# Fitting a minibinder to a Paenibacillus chemotaxis protein

How does a small helical protein cover greasy side chains while satisfying the polar groups around them? This site on a Paenibacillus chemotaxis protein poses that problem, with leucine, phenylalanine and methionine lying among lysines, threonines and loop backbone.

Target sequence: MSEFIVCSLADKKFALNFLEVEEVMNAKKGTPLPFSEAWHEGMVTIRGDVFTILNLRKKLLLPASSDSSEDKMILLSRAKIALLVDQVEDTASAEDSQLQNNEEEWQRELFPTVMEHRGALIPVIDMDAFLASTKTN

Starting binder, 77 residues: SRRAVLERLKEKFKRAGLKTAEALKRALAELAATVFNIYSSGDEEDDDVEVLEEMLELFDELYERYKAQDREERRRQ

Modelled complex:
């Protein structure tokens, strides 16, 4: 039995395994580096550690939001990365055998499986694929 | 090593000459991507803080050169 958090991002939702989460906090403003990738939102220091903020709306080519005051950041356990998301909505449980292939084509390489939660199919992020997609050059 | 990466970038930039605003912009983009890739890793190497500081100093230097070169090129157009 695995535990997941359910996050919102524009009009979409996705699930992230709790083992990938170090901490959830209110979003902090980062310091950008000019000419970096648009989805490299910036760098921020949290309790003495430097984290890279990744803007998932921009990385997944989703619409920009005019209101970011309630955004959340998810600090990843495997990397010094903070994922900027709209909200952390809920928690969910599933066995690995209950994950189904994602039949939607949108971003399927990053969301290869779905889980059933409250009557809906929620895409589950593949963290290995996601992290690989963040490496440039 | 992260020191080796920095030295390779310095040599690459020296070889490129970085004489135009466009060349400086491309160098800055590559350096920024390198910094972000290093800091997004899960590797914890405390001896690399000095290398990071040097990378950021190089970034600041190149960015000042870019701004001056871009201003000069705009005046000539």
């Amino acid at each position: 039995m695995s535990e997941f958090i359910v996050c919102s991002l524009a009009d979409k939702k996705f699930a992230l395994n709790f083992l990938e989460v170090e901490e959830v906090m209110n979003a902090k403003k980062g310091t950008p580096l000019p000419f970096s990738e648009a989805w490299h939102e910036g760098m921020v220091t949290i309790r003495g550690d430097v984290f890279t903020i990744l803007n998932l709306r921009k990385k997944l080519l989703l619409p920009a939001s005019s209101d970011s005051s309630e955004d959340k950041m998810i600090l990843l356990s495997r990397a010094k990365i903070a994922l900027l998301v709209d909200q952390v909505e809920d928690t969910a449980s599933a066995e690995d055998s209950q994950l189904q292939n994602n039949e939607e084509e949108w971003q399927r390489e990053l969301f290869p499986t779905v889980m059933e939660h409250r009557g809906a199919l929620i895409p589950v992020i593949d963290m290995d694929a996601f992290l690989a997609s963040t490496k440039t050059n | 090593s992260r020191r080796a990466v920095l030295e390779r970038l310095k040599e690459k930039f020296k070889r490129a000459g970085l004489k135009t605003a466009e060349a400086l912009k491309r160098a800055l983009a590559e350096l920024a991507a390198t910094v972000f890739n290093i800091y997004s890793s899960g590797d914890e190497e405390d001896d690399d803080v000095e290398v990071l500081e040097e990378m950021l100093e190089l970034f600041d230097e190149l960015y000042e050169r870019y701004k001056a070169q871009d201003r000069e090129e705009r005046r000539r157009q």

All structures and binding effects here are computed estimates, untested by experiment. Target residues are labelled as such, and all others belong to the binder. Each candidate is made from and compared with the current lead, initially the starting binder.

## Histidine in place of Ala33, tyrosine in place of Phe59

Problem: What do polar rings bring to helices 2 and 3?

Solution: Predicted binding is reduced. Alanine only grazes target Thr136 and Asn137, whereas histidine hydrogen-bonds to the backbone of target Glu37. Tyrosine keeps phenylalanine's packing and adds a bond to the backbone of target Pro34. However, Asn37 and Ser40 lose contacts with target Lys135, which may outweigh these gains.

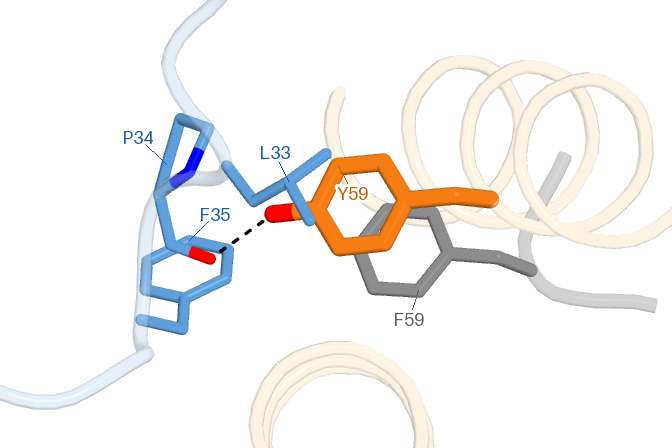
Tyrosine in place of Phe59 near target Leu33, Pro34 and Phe35, with the old side chain gray, the new orange and target residues blue. Throughout, dashed lines are the polar contacts of just the one model drawn; the text goes by what most predictions agree on, which may be fewer bonds.

## Leucine in place of Phe36, glutamate in place of Tyr39

Problem: How does helix 2 fare without these two rings?

Solution: The candidate ranks far worse, with no reliable bound arrangement. In the current lead, Phe36 nestles among target Leu33, Ser36, His40, Gly42, Met43 and Thr52, while Tyr39 covers target Met43 and Val50. Leucine may underfill the first site, and glutamate may put charge against a nonpolar surface.

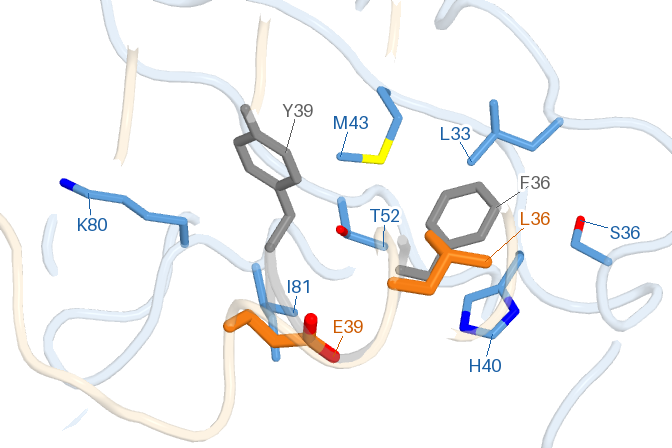
Leucine in place of Phe36 and glutamate in place of Tyr39, near target Leu33, Met43 and Thr52.

## Leucine in place of Lys25, phenylalanine in place of Ala32

Problem: Does a greasier helix 2 suit this site?

Solution: The pair is predicted to impair binding severely, and the binder cannot be placed with confidence. Lys25 ordinarily lies against target Phe35, and Ala32 against target Leu33 and Ser36, where a ring may not fit.

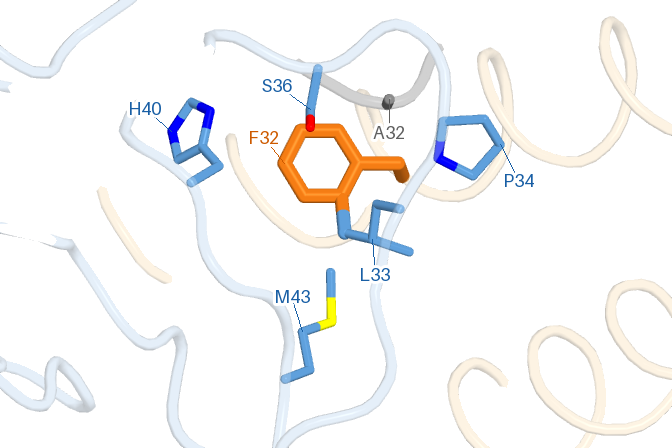
Phenylalanine in place of Ala32, near target Leu33 and Ser36.

## Aspartate in place of Asn37, phenylalanine in place of Tyr39

Problem: What if helix 2 gains a charge and sheds a hydroxyl?

Solution: Predicted binding is improved, making this the current lead. Asparagine contacts target Lys135 and Thr136; aspartate hydrogen-bonds to the backbone of target Thr136 and Asn137, and to that threonine's side chain. Phenylalanine preserves the packing against target Met43 and Val50. The carboxylate, a good acceptor, plausibly offsets Ser40's lost bond to target Lys135, though either change could be responsible.

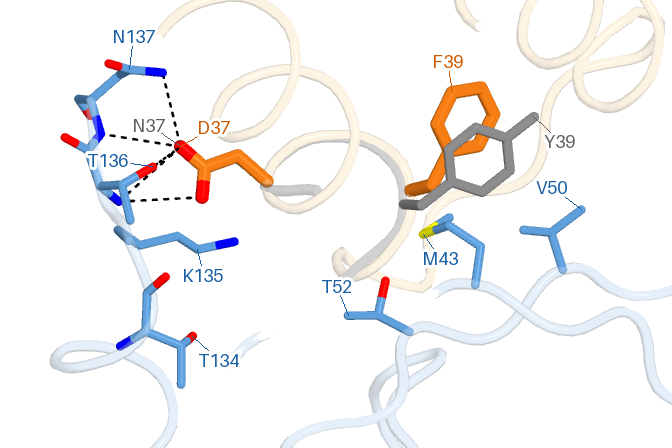
Aspartate in place of Asn37 and phenylalanine in place of Tyr39, near target Met43, Val50, Thr136 and Asn137.

## Tyrosine in place of Ala32, tryptophan in place of Val35

Problem: How do large aromatics behave on successive turns of helix 2?

Solution: The modelled interface deteriorates sharply, leaving no dependable placement. Both original side chains touch target Leu33, so the rings probably crowd an already close fit.

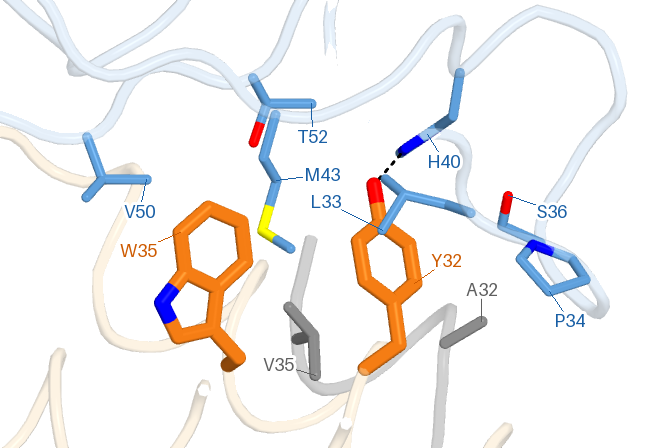
Tyrosine in place of Ala32 and tryptophan in place of Val35, near target Leu33, Ser36 and Met43.

## Glutamine in place of Ser40, tyrosine in place of Ser41

Problem: What does longer reach do where helix 2 becomes a loop?

Solution: The predicted effect is negative. Glutamine keeps serine's contacts and adds a hydrogen bond to target Thr52. Tyrosine goes well beyond Ser41's light touch on target Ala79, bonding to target Leu131 and Thr134. Leu56 loses target Leu33, but the contacts do not readily explain the result.

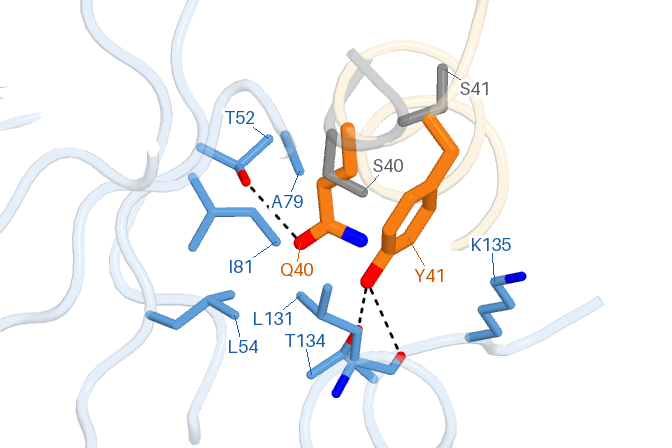
Glutamine in place of Ser40 and tyrosine in place of Ser41, near target Thr52, Ile81, Leu131 and Thr134.

## Tyrosine in place of Lys25, tryptophan in place of Leu28

Problem: Do rings belong earlier in helix 2?

Solution: This candidate ranks far worse. Both positions still touch target Phe35, but Tyr66 loses that residue and Tyr63 loses target Pro34. The new bulk may displace helix 3.

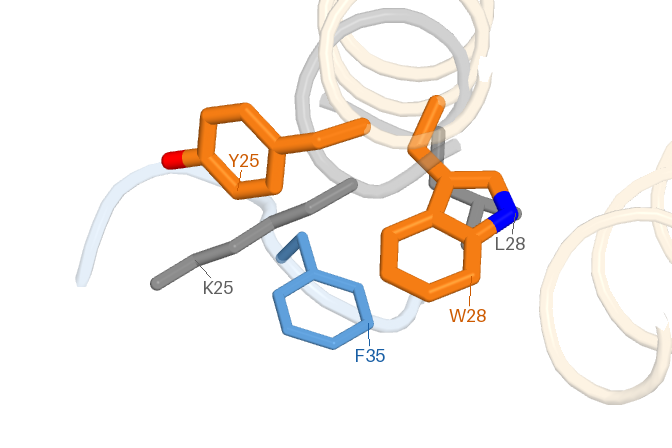
Tyrosine in place of Lys25 and tryptophan in place of Leu28, beside target Phe35.

## Proline in place of Ala29, lysine in place of Leu56

Problem: What follows from proline in helix 2 and charge in helix 3?

Solution: Predicted binding is greatly reduced. Proline meets target Phe35 more fully than alanine, but Lys25 loses that contact, and position 56 shifts from target Leu33 to target Thr31. Lacking a backbone amide hydrogen, proline may distort its helix.

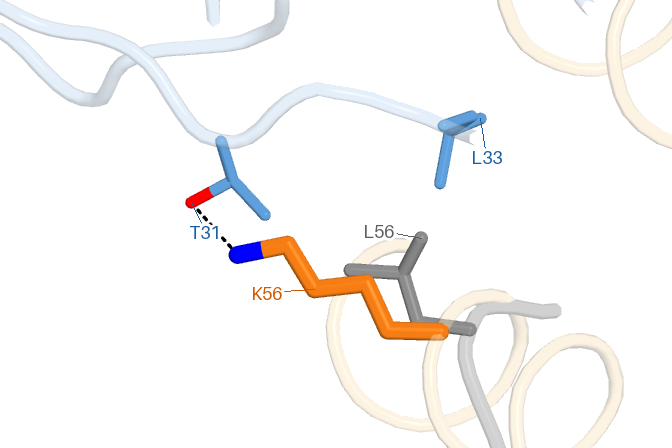
Lysine in place of Leu56, near target Thr31 and Leu33.

## Leucine in place of Ala33, methionine in place of Glu44, phenylalanine in place of Leu52

Problem: What about nonpolar bulk across both helices and their connecting loop?

Solution: The predicted effect is strongly negative. Leucine reaches target Ser36, and phenylalanine retains target Met43 and Val50. Methionine removes a like-charge pairing with target Asp49, but also a salt bridge to target Lys80. That lost bridge may matter, as may Leu56's separation from target Leu33.

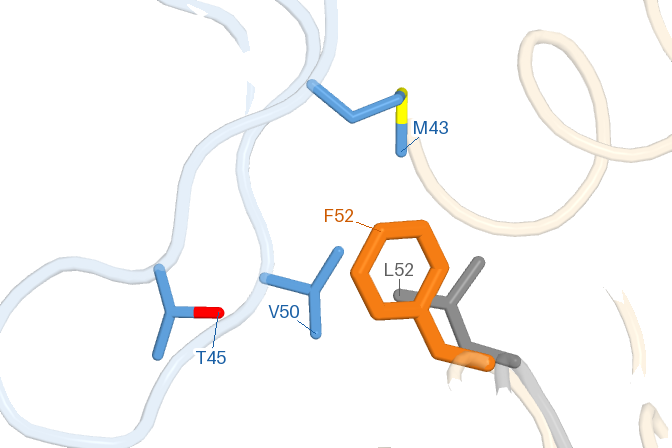
Phenylalanine in place of Leu52, near target Met43, Thr45 and Val50.

## Tryptophan in place of Lys25, methionine in place of Gly42

Problem: How are larger residues received in helix 2 and the following loop?

Solution: The modelled interface deteriorates markedly. Tryptophan keeps target Phe35, and methionine rests against target Arg78, Ala79 and Lys80, which glycine only skims. Tyr63 again loses target Pro34, suggesting that a ring at position 25 disturbs helix 3. The loop may also need glycine's flexibility.

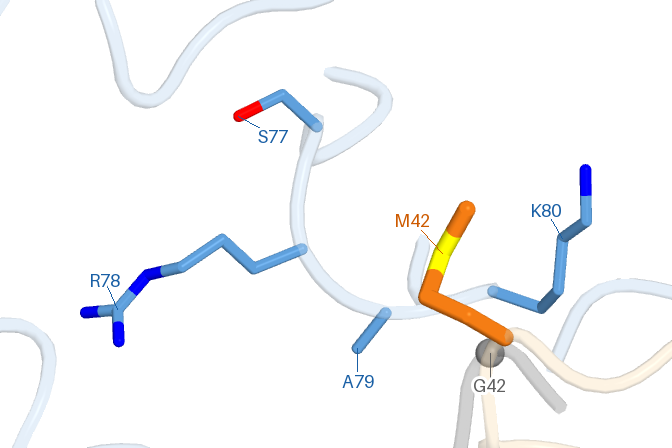
Methionine in place of Gly42, near target Arg78, Ala79 and Lys80.

## Serine in place of Ala33, isoleucine in place of Val35, glutamate in place of Val49

Problem: What comes of small additions to helix 2 and an acid in helix 3?

Solution: The candidate ranks better, and all three changes carry forward. Serine settles against target Thr136, which alanine hardly reaches. Isoleucine keeps target Leu33 but loses target Met43, and glutamate, replacing a marginal valine, finds no steady partner. Ala29 gains target Phe35 while Leu56 loses target Leu33. A subtly better fit is plausible, but no single change earns the credit.

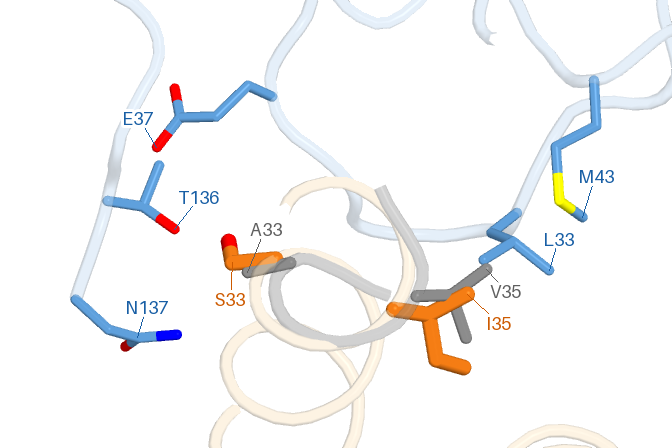
Isoleucine in place of Val35 and serine in place of Ala33, near target Leu33, Met43 and Thr136.

## Valine in place of Ile35, tyrosine in place of Phe39, lysine in place of Phe59

Problem: What happens when two reversions in helix 2 accompany a lysine in helix 3?

Solution: Predicted binding is essentially unchanged, so the current lead stays. Valine and Leu52 pick up target Met43, and either ring at position 39 makes only glancing contact. Lysine keeps target Pro34 but loses target Leu33, so gains and losses may cancel.

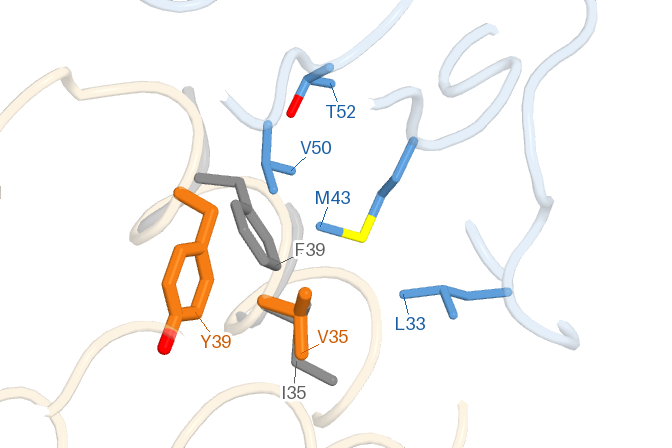
Valine in place of Ile35 and tyrosine in place of Phe39, near target Leu33, Met43 and Val50.

## Aspartate in place of Ser40, tryptophan in place of Tyr66

Problem: How does an acid ending helix 2 combine with a larger ring in helix 3?

Solution: Together they are predicted to impair binding greatly. Aspartate gains a salt bridge to target Lys135 but loses serine's backbone hydrogen bond with target Lys80, possibly the more valuable link. Tryptophan, like tyrosine, touches target Phe35.

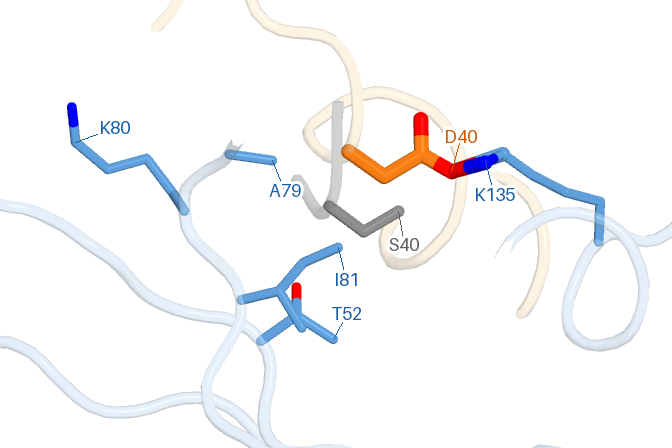
Aspartate in place of Ser40, near target Lys80, Ile81 and Lys135.

## Glutamate in place of Ala32, histidine in place of Tyr63

Problem: What does greater polarity do in both helices?

Solution: Predicted binding is sharply reduced, and no trustworthy complex emerges. Like the rings tried there, glutamate may be too large for alanine's space beside target Leu33 and Ser36. Histidine may also cover target Pro34 and Phe35 less well than tyrosine.

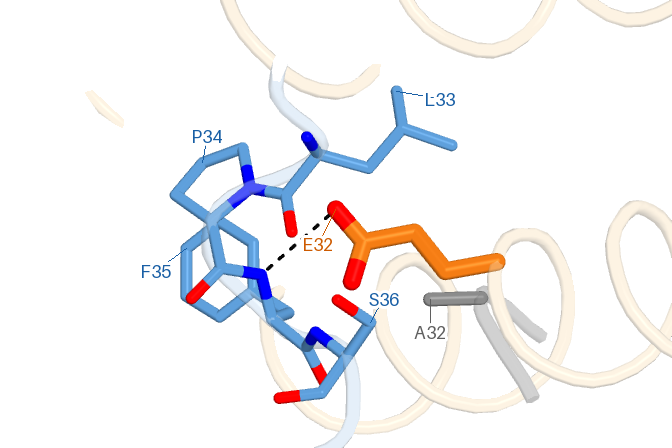
Glutamate in place of Ala32, near target Leu33 and Ser36.

## Proline in place of Glu44, lysine in place of Phe59

Problem: What if the helix 3 lysine comes with a stiffer loop?

Solution: The modelled interface improves, and this becomes the current lead. Proline, like glutamate here, only brushes target Lys80. Lysine retains target Leu33 and Pro34, presumably through its hydrocarbon stem. Phe36 exchanges target Ser36 for target Leu54, Ser40 bonds to target Thr52, and Glu49 reaches target Thr45, although Ala29 loses target Phe35. Proline may help seat the helices, but it is never tested alone.

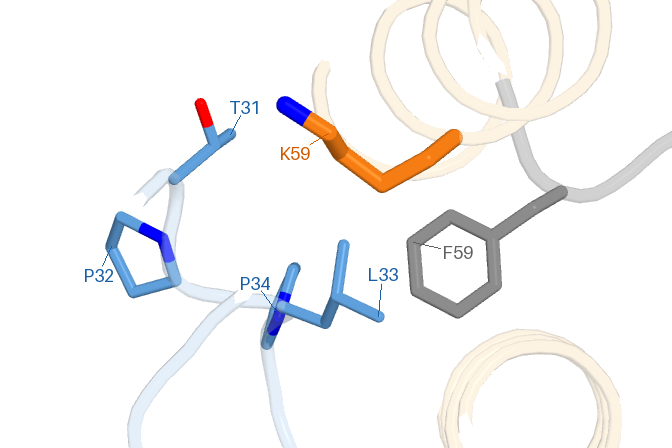
Lysine in place of Phe59, near target Leu33 and Pro34.

## Glutamate in place of Ser40, isoleucine in place of Glu49

Problem: What results from moving an acid from helix 3 to helix 2?

Solution: The candidate ranks far worse. Glutamate keeps serine's bond to target Thr52 but loses the backbone link to target Lys80. Isoleucine holds target Thr45 but not target Gly48. Phe36 loses target Leu54 and Asp37 its bond to the backbone of target Thr136, suggesting that helix 2 is pushed out of position.

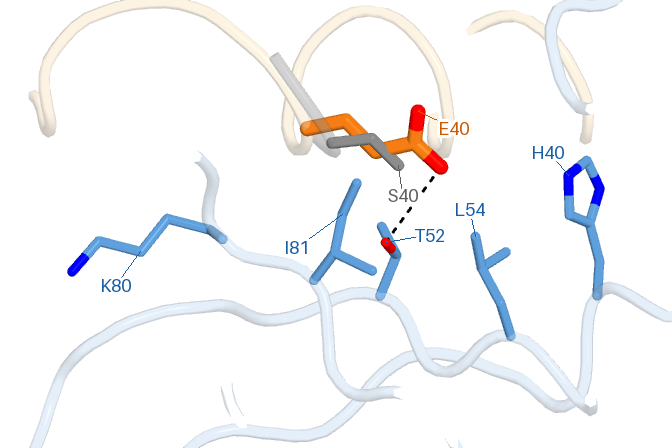
Glutamate in place of Ser40, near target Thr52, Lys80 and Ile81.

## What this target wants

The best design is the candidate that introduces Pro44 with Lys59, and it ranks far better than the start. It also carries Ser33, Ile35, Asp37, Phe39 and Glu49.

Final sequence: SRRAVLERLKEKFKRAGLKTAEALKRALAELASTIFDIFSSGDPEDDDEEVLEEMLELKDELYERYKAQDREERRRQ

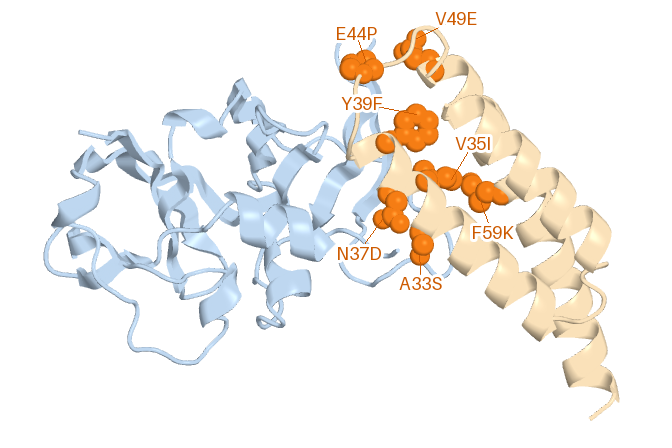
The final complex, with the target pale blue, the binder pale orange and side chains that differ from the start as orange spheres.

The predictions favor a nonpolar center, with Phe36 flanked by Ile35, Phe39 and Leu52, together covering target Leu33, Met43 and Val50. Lys25, Leu28, Tyr63 and Tyr66 surround target Phe35, while position 59 accepts phenylalanine or lysine. At the polar edge, they favor aspartate at 37 bonding to target Thr136 and Asn137, and a small serine at 40 bonding to target Thr52 and Lys80.

Because changes come in groups, the cautions are inferences: avoid enlarging Ala32 or Ser40, shrinking Phe36, charging position 39, crowding target Phe35 with extra rings, or putting proline inside helix 2. Above all, the predictions favor preserving the close fit over simply adding contacts.